# Reshaping a nanobody against a bacterial HNH endonuclease

The starting design is a 124-residue nanobody set against a bacterial HNH endonuclease, or possibly a single domain of one.

Target sequence: MPIESLPTFTKPARQRWESIPADTRKRLLSNVWCGHCRHETAITHFSGAIKGGDLLLVGQCTACHGDVARVIEGS

Starting nanobody: DVQLVESGGGLVQPGGSLRLSCAYSGSVSSIKAMDWYRQAPGKERELVAGININYANYADSTNYADSVKGRFTISRDSAKNTVYLQMNSLKPEDTAVYYCNAYVMRYLEQRKYWGQGTQVTVSS

The two are predicted to dock like this:
Amino acid sequence: MPIESLPTFTKPARQRWESIPADTRKRLLSNVWCGHCRHETAITHFSGAIKGGDLLLVGQCTACHGDVARVIEGS
Amino acid sequence: DVQLVESGGGLVQPGGSLRLSCAYSGSVSSIKAMDWYRQAPGKERELVAGININYANYADSTNYADSVKGRFTISRDSAKNTVYLQMNSLKPEDTAVYYCNAYVMRYLEQRKYWGQGTQVTVSS
Repeated sequence: MPIESLPTFTKPARQRWESIPADTRKRLLSNVWCGHCRHETAITHFSGAIKGGDLLLVGQCTACHGDVARVIEGS
Repeated sequence: DVQLVESGGGLVQPGGSLRLSCAYSGSVSSIKAMDWYRQAPGKERELVAGININYANYADSTNYADSVKGRFTISRDSAKNTVYLQMNSLKPEDTAVYYCNAYVMRYLEQRKYWGQGTQVTVSS
């Protein structure tokens, strides 16, 4: 029996994320600041949570694999 | 939007120290990085030090120009929304106007915000 599950999102964060149109989600995932690369990058292997009323994605830069985060404010 | 207020510049002798401050306000959760740049007369503006702001409570990461490594330290006090540049062992070639810069990403928009600059003069 598989025990492993990777909760990528808290329930409130999943609801917020799924409310964003799919093509906009794609653009947000490719417009992330990487501090190690010092340029915009894509995020992978990310999780989501609500922090301070905003959707926070935390994951890895596709170029350098360093930690990155993306705040998506409610509009 | 984001507002930046710089302070701490002045006249100092070689070997001396100064601490610059950049207070930031507004949409602070959208700030991804804050940098110090400097511009000496007749030269292009150059990056001095940068700090990446980790909203998820990971430690902030820093980077430095080779000419200031070991002498300058960038740091952030998130409770005061302020970034500092501690400048030690100052040399005449550090004389410049120092600018605070914030890189902001909000939704699908990105912008850079600049302070008005603070003068640092290293002279005997």

Residues are numbered sequentially along each chain, without an antibody numbering scheme. The nanobody's three binding loops, CDR1 to CDR3, all gather around target Trp33. CDR1 also forms a salt bridge to target Arg38, CDR2 reaches target Lys51, Val58 and Val71, and CDR3 extends to the helix carrying target Arg27 and Leu28.

All structures and binding effects here are computed, and none has been tested by experiment. Each mutant carries replacements in the nanobody and is compared with the parent sequence, the best design up to that point.

## p.Asn57Gly/p.Met105Gln/p.Gln110Asn

In CDR2, Asn57 grazes target Lys51. In CDR3, Met105 lies against target Asn31, Val32 and Trp33, while Gln110 skims target Asn31 and Glu40.

The combination has essentially no predicted effect on binding, so the parent stays. Gln105 hydrogen-bonds to the target's Asn31 backbone and Asn110 to target Glu40, but bonds to target Lys51 and Glu73 disappear. Gains and losses may cancel.

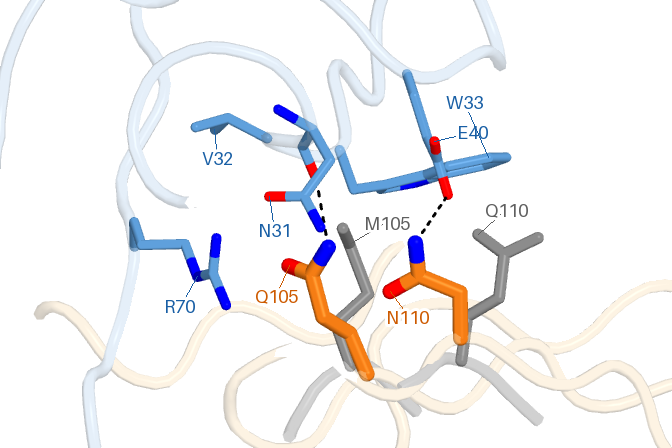
The p.Met105Gln/p.Gln110Asn replacements beside target Asn31, Trp33 and Glu40, with old side chains gray, new ones orange and target residues blue. Throughout, dashed lines are the polar contacts of just the one model drawn; the text follows the consensus of the predictions, so the two can differ.

## p.Asp35Tyr/p.Asn52Trp

Asp35 supplies CDR1's salt bridge to target Arg38. Asn52 in CDR2 hydrogen-bonds to target Trp33, Arg38 and the Gly35 backbone.

With this pair, the predicted hold on the target loosens, and no reliable pose emerges. Bulky aromatics probably cannot reproduce this compact polar network.

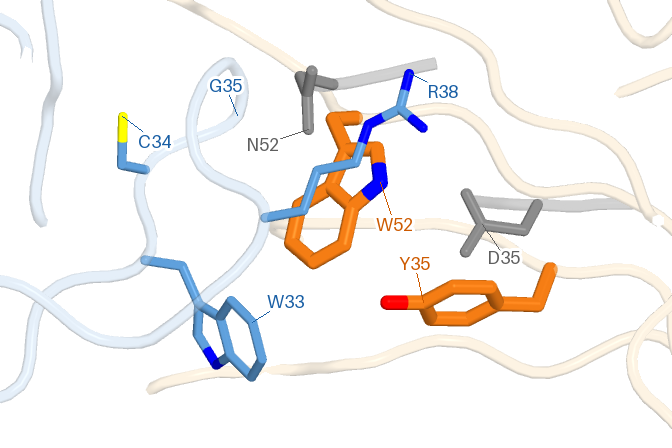
The p.Asp35Tyr/p.Asn52Trp replacements near target Trp33, Gly35 and Arg38.

## p.Tyr103Lys/p.Met105Ile

Both CDR3 residues rest against target Trp33. Tyr103 also hydrogen-bonds to target Glu40, and Met105 reaches target Asn31 and Val32.

This variant is expected to bind about as strongly, and the parent is retained. Both new side chains touch only target Trp33, suggesting that their aliphatic carbons can cover its ring adequately.

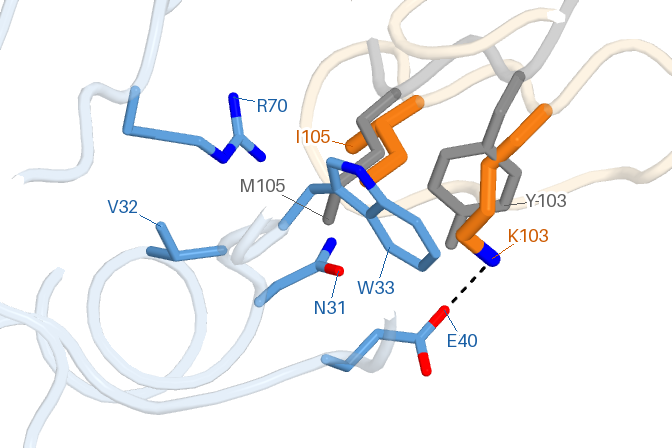
The p.Tyr103Lys/p.Met105Ile replacements around target Trp33 and Glu40.

## p.Asp35Leu/p.Tyr107Asn

Asp35 pairs with target Arg38, while Tyr107 in CDR3 hydrogen-bonds through its backbone to target Arg70.

The replacements weaken predicted binding and leave the pose uncertain. Leucine cannot form a salt bridge, a plausible cause, though losing the tyrosine ring may also matter.

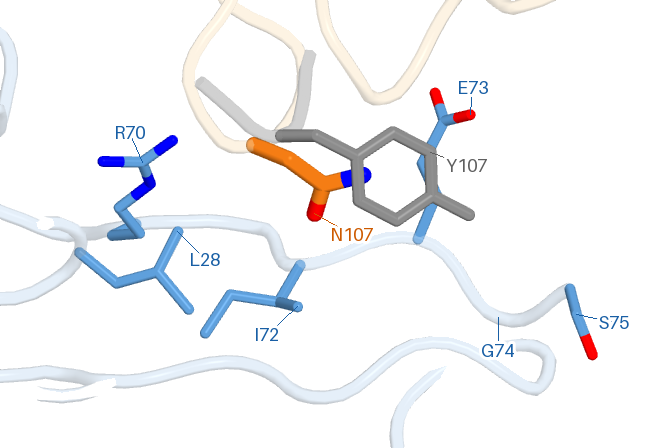
The p.Tyr107Asn replacement near target Leu28, Arg70 and Ile72.

## p.Ser29Arg/p.Arg106Tyr

Ser29 in CDR1 brushes target Asp54, Val71 and Glu73. Arg106 in CDR3 leans on target Glu73.

With these replacements, the modelled hold is about unchanged, and the parent stays. Tyr106 keeps its predecessor's contact, and Arg29 forms a salt bridge to target Asp54. Losing Tyr55's backbone bond to target Lys51 may offset that gain.

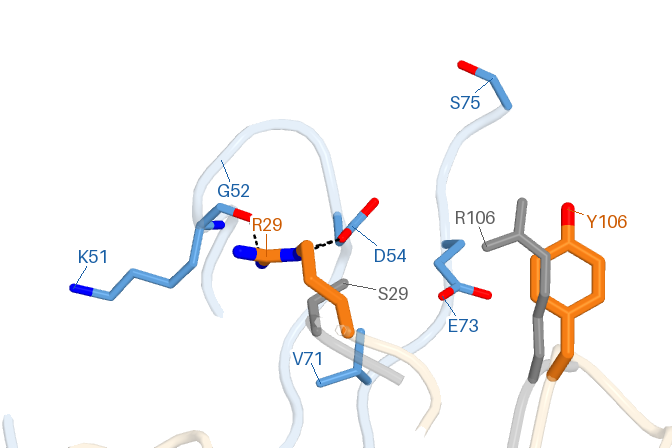
The p.Ser29Arg/p.Arg106Tyr replacements near target Asp54 and Glu73.

## p.Ala33Gly/p.Leu108Ile

Ala33 in CDR1 touches target Trp33, and Leu108 in CDR3 meets the helix at target Arg27 and Leu28.

This variant is predicted to bind less strongly, and its placement is unreliable. Glycine removes a methyl group and isoleucine moves a branch toward the backbone, so either could spoil a close fit.

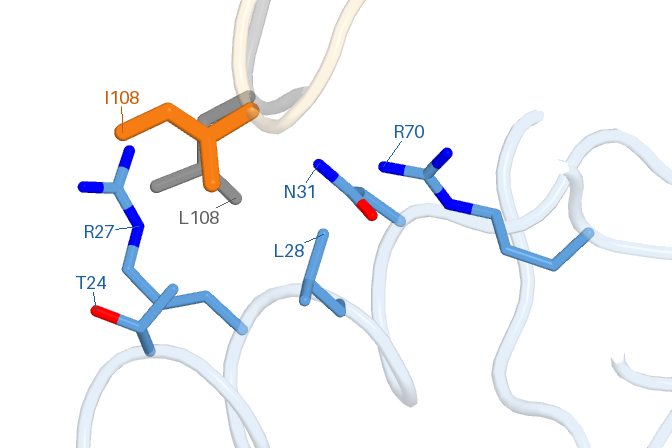
The p.Leu108Ile replacement beside target Arg27 and Leu28.

## p.Lys32Val/p.Val104Thr

Lys32 in CDR1 lies against target Trp33. Val104 in CDR3 has no lasting target contact.

The pair greatly improves predicted binding and becomes the parent sequence. Val32 still meets target Trp33, Thr104 makes no regular contact, and Ser30 loses its bond to target Glu73. These contacts do not explain the gain. A compact hydrophobic side chain may suit the tryptophan better than lysine, but threonine could also help by shaping CDR3.

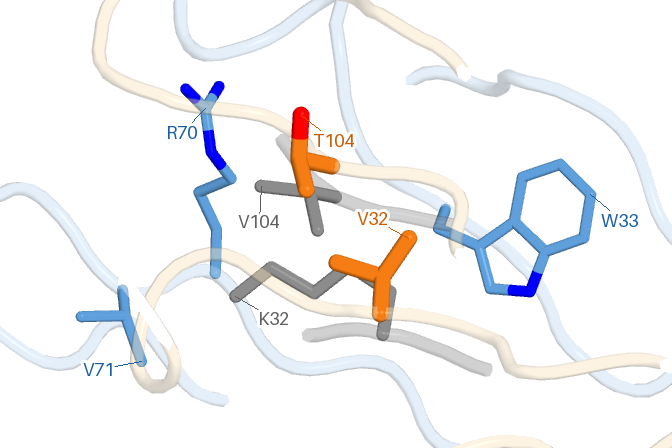
The p.Lys32Val/p.Val104Thr replacements near target Trp33, Arg70 and Val71.

## p.Met105Ile/p.Lys112Asn

Met105 now spans target Asn31, Val32, Trp33 and Glu40, while Lys112 in CDR3 sits outside the interface.

With this pair, the predicted hold tightens, and both replacements carry forward. Ile105 touches only target Trp33 and Asn112 remains uninvolved, but Tyr103 settles against target Glu40 and Tyr107 against target Leu28. The loop may simply seat better.

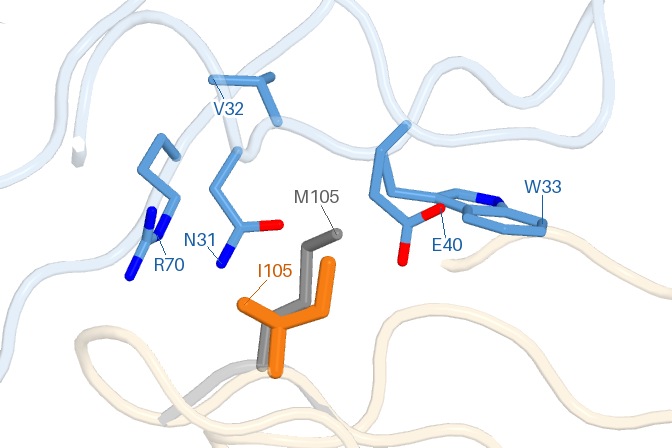
The p.Met105Ile replacement beside target Asn31, Val32 and Trp33.

## p.Ala33Ser/p.Asn57Ile/p.Ile105Ala

Ala33 and Ile105 both contact target Trp33, whereas Asn57 has no consistent partner.

This variant is expected to bind far less strongly. Ser33 adds a hydrogen bond to target Arg38 and Ile57 reaches target Val58, but Ala105 loses contact. The pose shifts, pulling Tyr55 and Ala56 from their partners. New contacts apparently cannot repay that disruption.

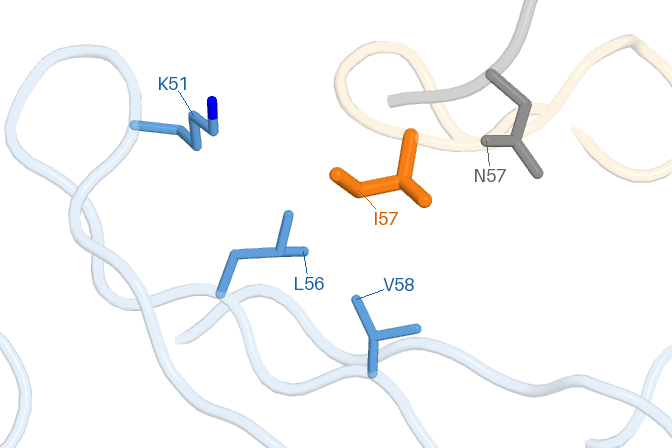
The p.Asn57Ile replacement near target Lys51, Leu56 and Val58, with the old binder laid onto the new pose.

## p.Val32Gln/p.Tyr107Phe/p.Gln110Ser

Val32 touches target Trp33, Tyr107 nestles against target Thr24, Leu28 and Ile72, and Gln110 hydrogen-bonds to target Asn31.

Together, the replacements weaken predicted binding. Gln32 stays on target Trp33 and Ser110 bonds to target Glu40. Phe107 keeps the backbone bond to target Arg70 but loses the side-chain packing. That loss, or added polarity at position 32, may be responsible.

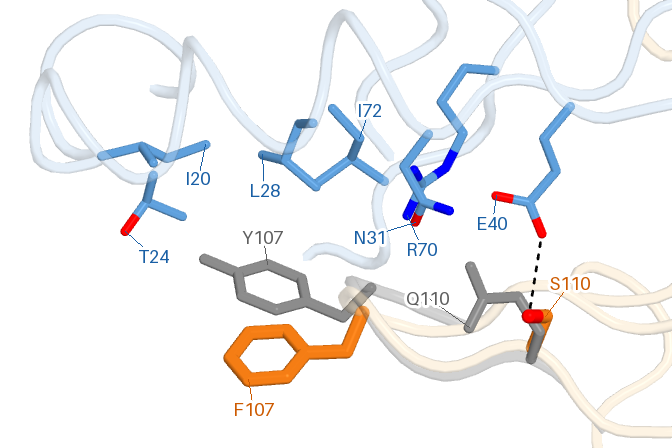
The p.Tyr107Phe/p.Gln110Ser replacements near target Thr24, Leu28, Glu40 and Ile72.

## p.Tyr55Trp/p.Ala56Asn

In CDR2, Tyr55 covers target Val71 and bonds through its backbone to target Lys51. Ala56 sits against target Val58.

With this pair, the modelled hold loosens sharply. Trp55 retains target Val71 but loses the backbone bond, and Asn56 only skims the surface. Larger side chains may push the loop off these target strands.

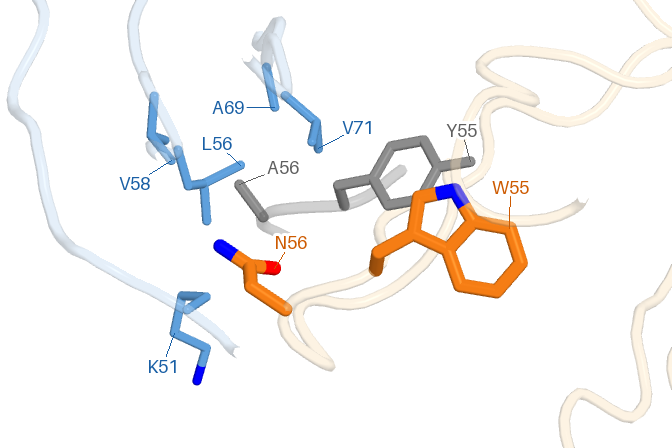
The p.Tyr55Trp/p.Ala56Asn replacements near target Lys51, Val58 and Val71.

## p.Asp35Glu/p.Tyr103Phe

Asp35 pairs with target Arg38. Tyr103 contacts target Trp33 and hydrogen-bonds to target Glu40.

This variant is predicted to bind much less strongly. Glu35 preserves the salt bridge, but Asn52 loses its bond to target Arg38, and Phe103 lets go of target Glu40. Since Lys103 was tolerated earlier without that bond, the longer acid is the likelier culprit.

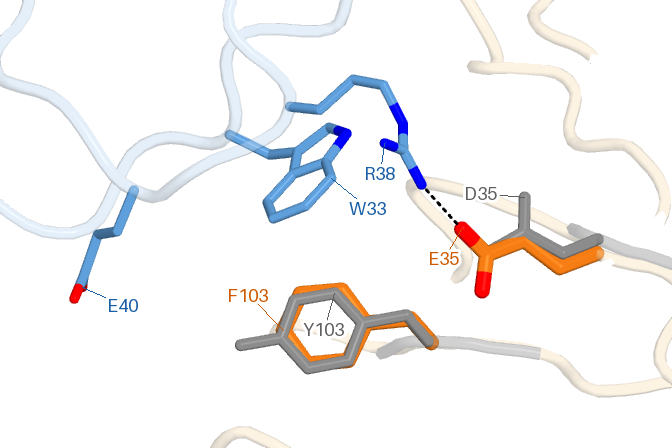
The p.Asp35Glu/p.Tyr103Phe replacements around target Trp33, Arg38 and Glu40.

## p.Met34Leu/p.Glu109Tyr/p.Gln110Ser

Neither Met34 in CDR1 nor Glu109 in CDR3 holds the target. Gln110 hydrogen-bonds to target Asn31.

The combination improves predicted binding and becomes the parent sequence. Leu34 stays out of contact, Tyr109 grazes target Asn31, and Ser110 bonds to target Glu40. Ile105 also reaches target Asn31, and Tyr107 gains a backbone bond to target Glu73. CDR3 may fit better overall, though no single replacement can take credit.

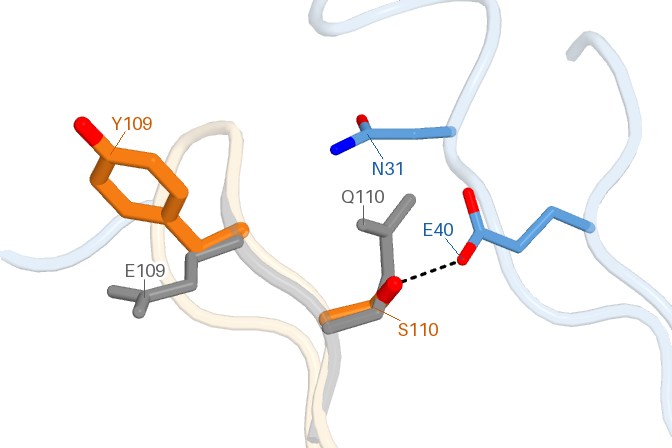
The p.Glu109Tyr/p.Gln110Ser replacements beside target Asn31 and Glu40.

## p.Asn57Phe/p.Tyr58Gln/p.Tyr107Ser

Asn57 now hydrogen-bonds to target Lys51, and its CDR2 neighbor Tyr58 rests on target Asp67. Tyr107 lies against target Thr24, Leu28 and Ile72.

With these replacements, the predicted hold loosens. Both CDR2 contacts fade. Ser107 keeps backbone bonds to target Arg70 and Glu73 but is probably too small to replace the ring's packing.

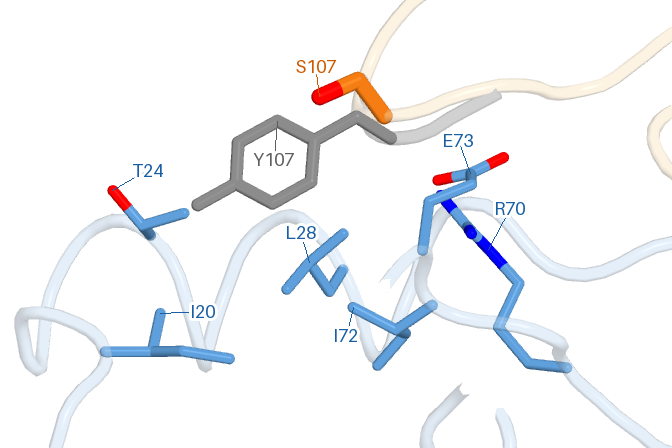
The p.Tyr107Ser replacement near target Thr24, Leu28 and Ile72.

## p.Asn52Phe/p.Tyr107Asn

Asn52 hydrogen-bonds to target Trp33, Gly35 and Arg38, while Tyr107 bridges target Thr24, Leu28 and Ile72.

This variant is expected to bind far less strongly. Phe52 touches target Trp33 and Gly35 without hydrogen bonding, and Asn107 keeps only polar contacts. Each site seems to receive the chemistry better suited to the other.

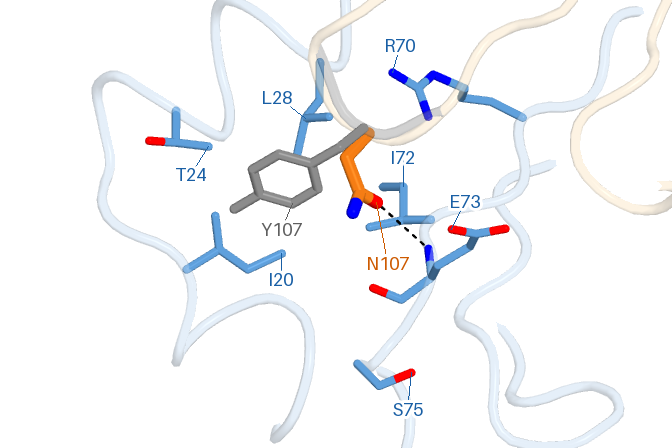
The p.Tyr107Asn replacement among target Leu28, Arg70, Ile72 and Glu73.

## p.Asp35Asn/p.Ser110Leu

Asp35 forms the salt bridge to target Arg38, and Ser110 hydrogen-bonds to target Glu40.

The pair greatly weakens predicted binding. Asn35 offers target Arg38 only a neutral hydrogen bond, and Leu110 meets target Trp33 in place of Glu40. Asn52 and Tyr103 also lose their bonds to target Arg38 and Glu40, respectively, probably leaving both charges poorly satisfied.

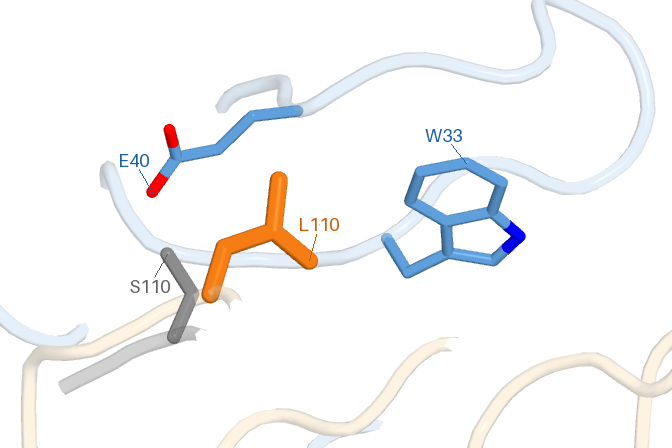
The p.Ser110Leu replacement beside target Trp33 and Glu40.

## p.Val32Glu/p.Asn54Asp/p.Tyr109Glu

Val32 touches target Trp33, Asn54 in CDR2 has no regular partner, and Tyr109 brushes target Asn31.

With these replacements, the modelled hold loosens greatly. Their own contacts change little, but Asn57 releases target Lys51, and Tyr107 releases target Leu28 and Asn31. None of the new acids finds a salt bridge, and placing one against the tryptophan may be especially costly.

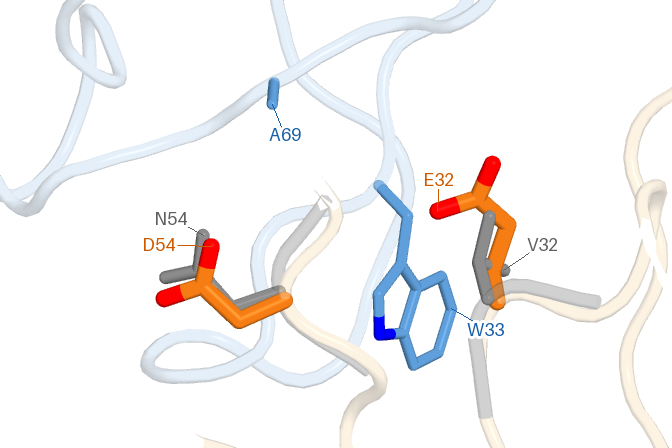
The p.Val32Glu/p.Asn54Asp replacements near target Trp33 and Ala69.

## The resulting design

The best design carries p.Lys32Val/p.Met34Leu/p.Val104Thr/p.Met105Ile/p.Glu109Tyr/p.Gln110Ser/p.Lys112Asn. It is predicted to bind far better than the starting nanobody, with moderate confidence in the modelled interface.

Final nanobody: DVQLVESGGGLVQPGGSLRLSCAYSGSVSSIVALDWYRQAPGKERELVAGININYANYADSTNYADSVKGRFTISRDSAKNTVYLQMNSLKPEDTAVYYCNAYTIRYLYSRNYWGQGTQVTVSS

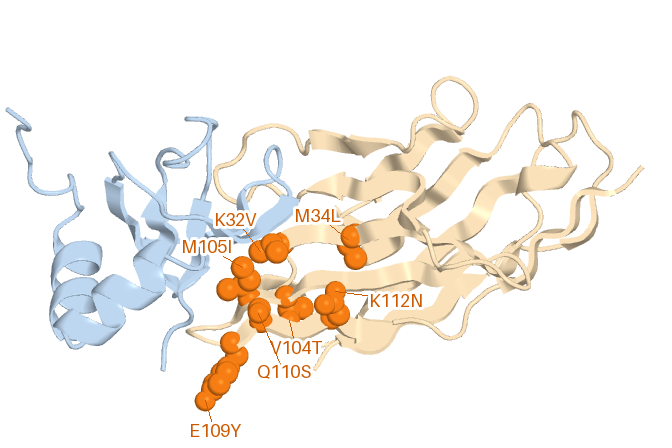
The final complex, with the target pale blue, the binder pale orange and side chains that differ from the start as orange spheres.

## What this target wants

Because replacements came in groups, individual preferences remain inferences. The predictions favor nonpolar cover for target Trp33, supplied by binder Val32, Ala33, Ile105 and the ring of Tyr103. Beside it, they favor short polar partners: Asp35 and Asn52 for target Arg38, and Ser110, helped by Tyr103's hydroxyl, for target Glu40.

Farther out, they favor keeping Tyr55 and small Ala56 against target Val71 and Val58, and Tyr107 and Leu108 against the helix around target Leu28, with Tyr107's backbone bonded to target Arg70.

The modelled results argue against replacing Asp35 or Tyr107, even conservatively, and against aromatics at 52, extra bulk at 55 and 56, polar side chains at 32, or alanine at 105. They also caution against trading the existing fit for an extra hydrogen bond or salt bridge.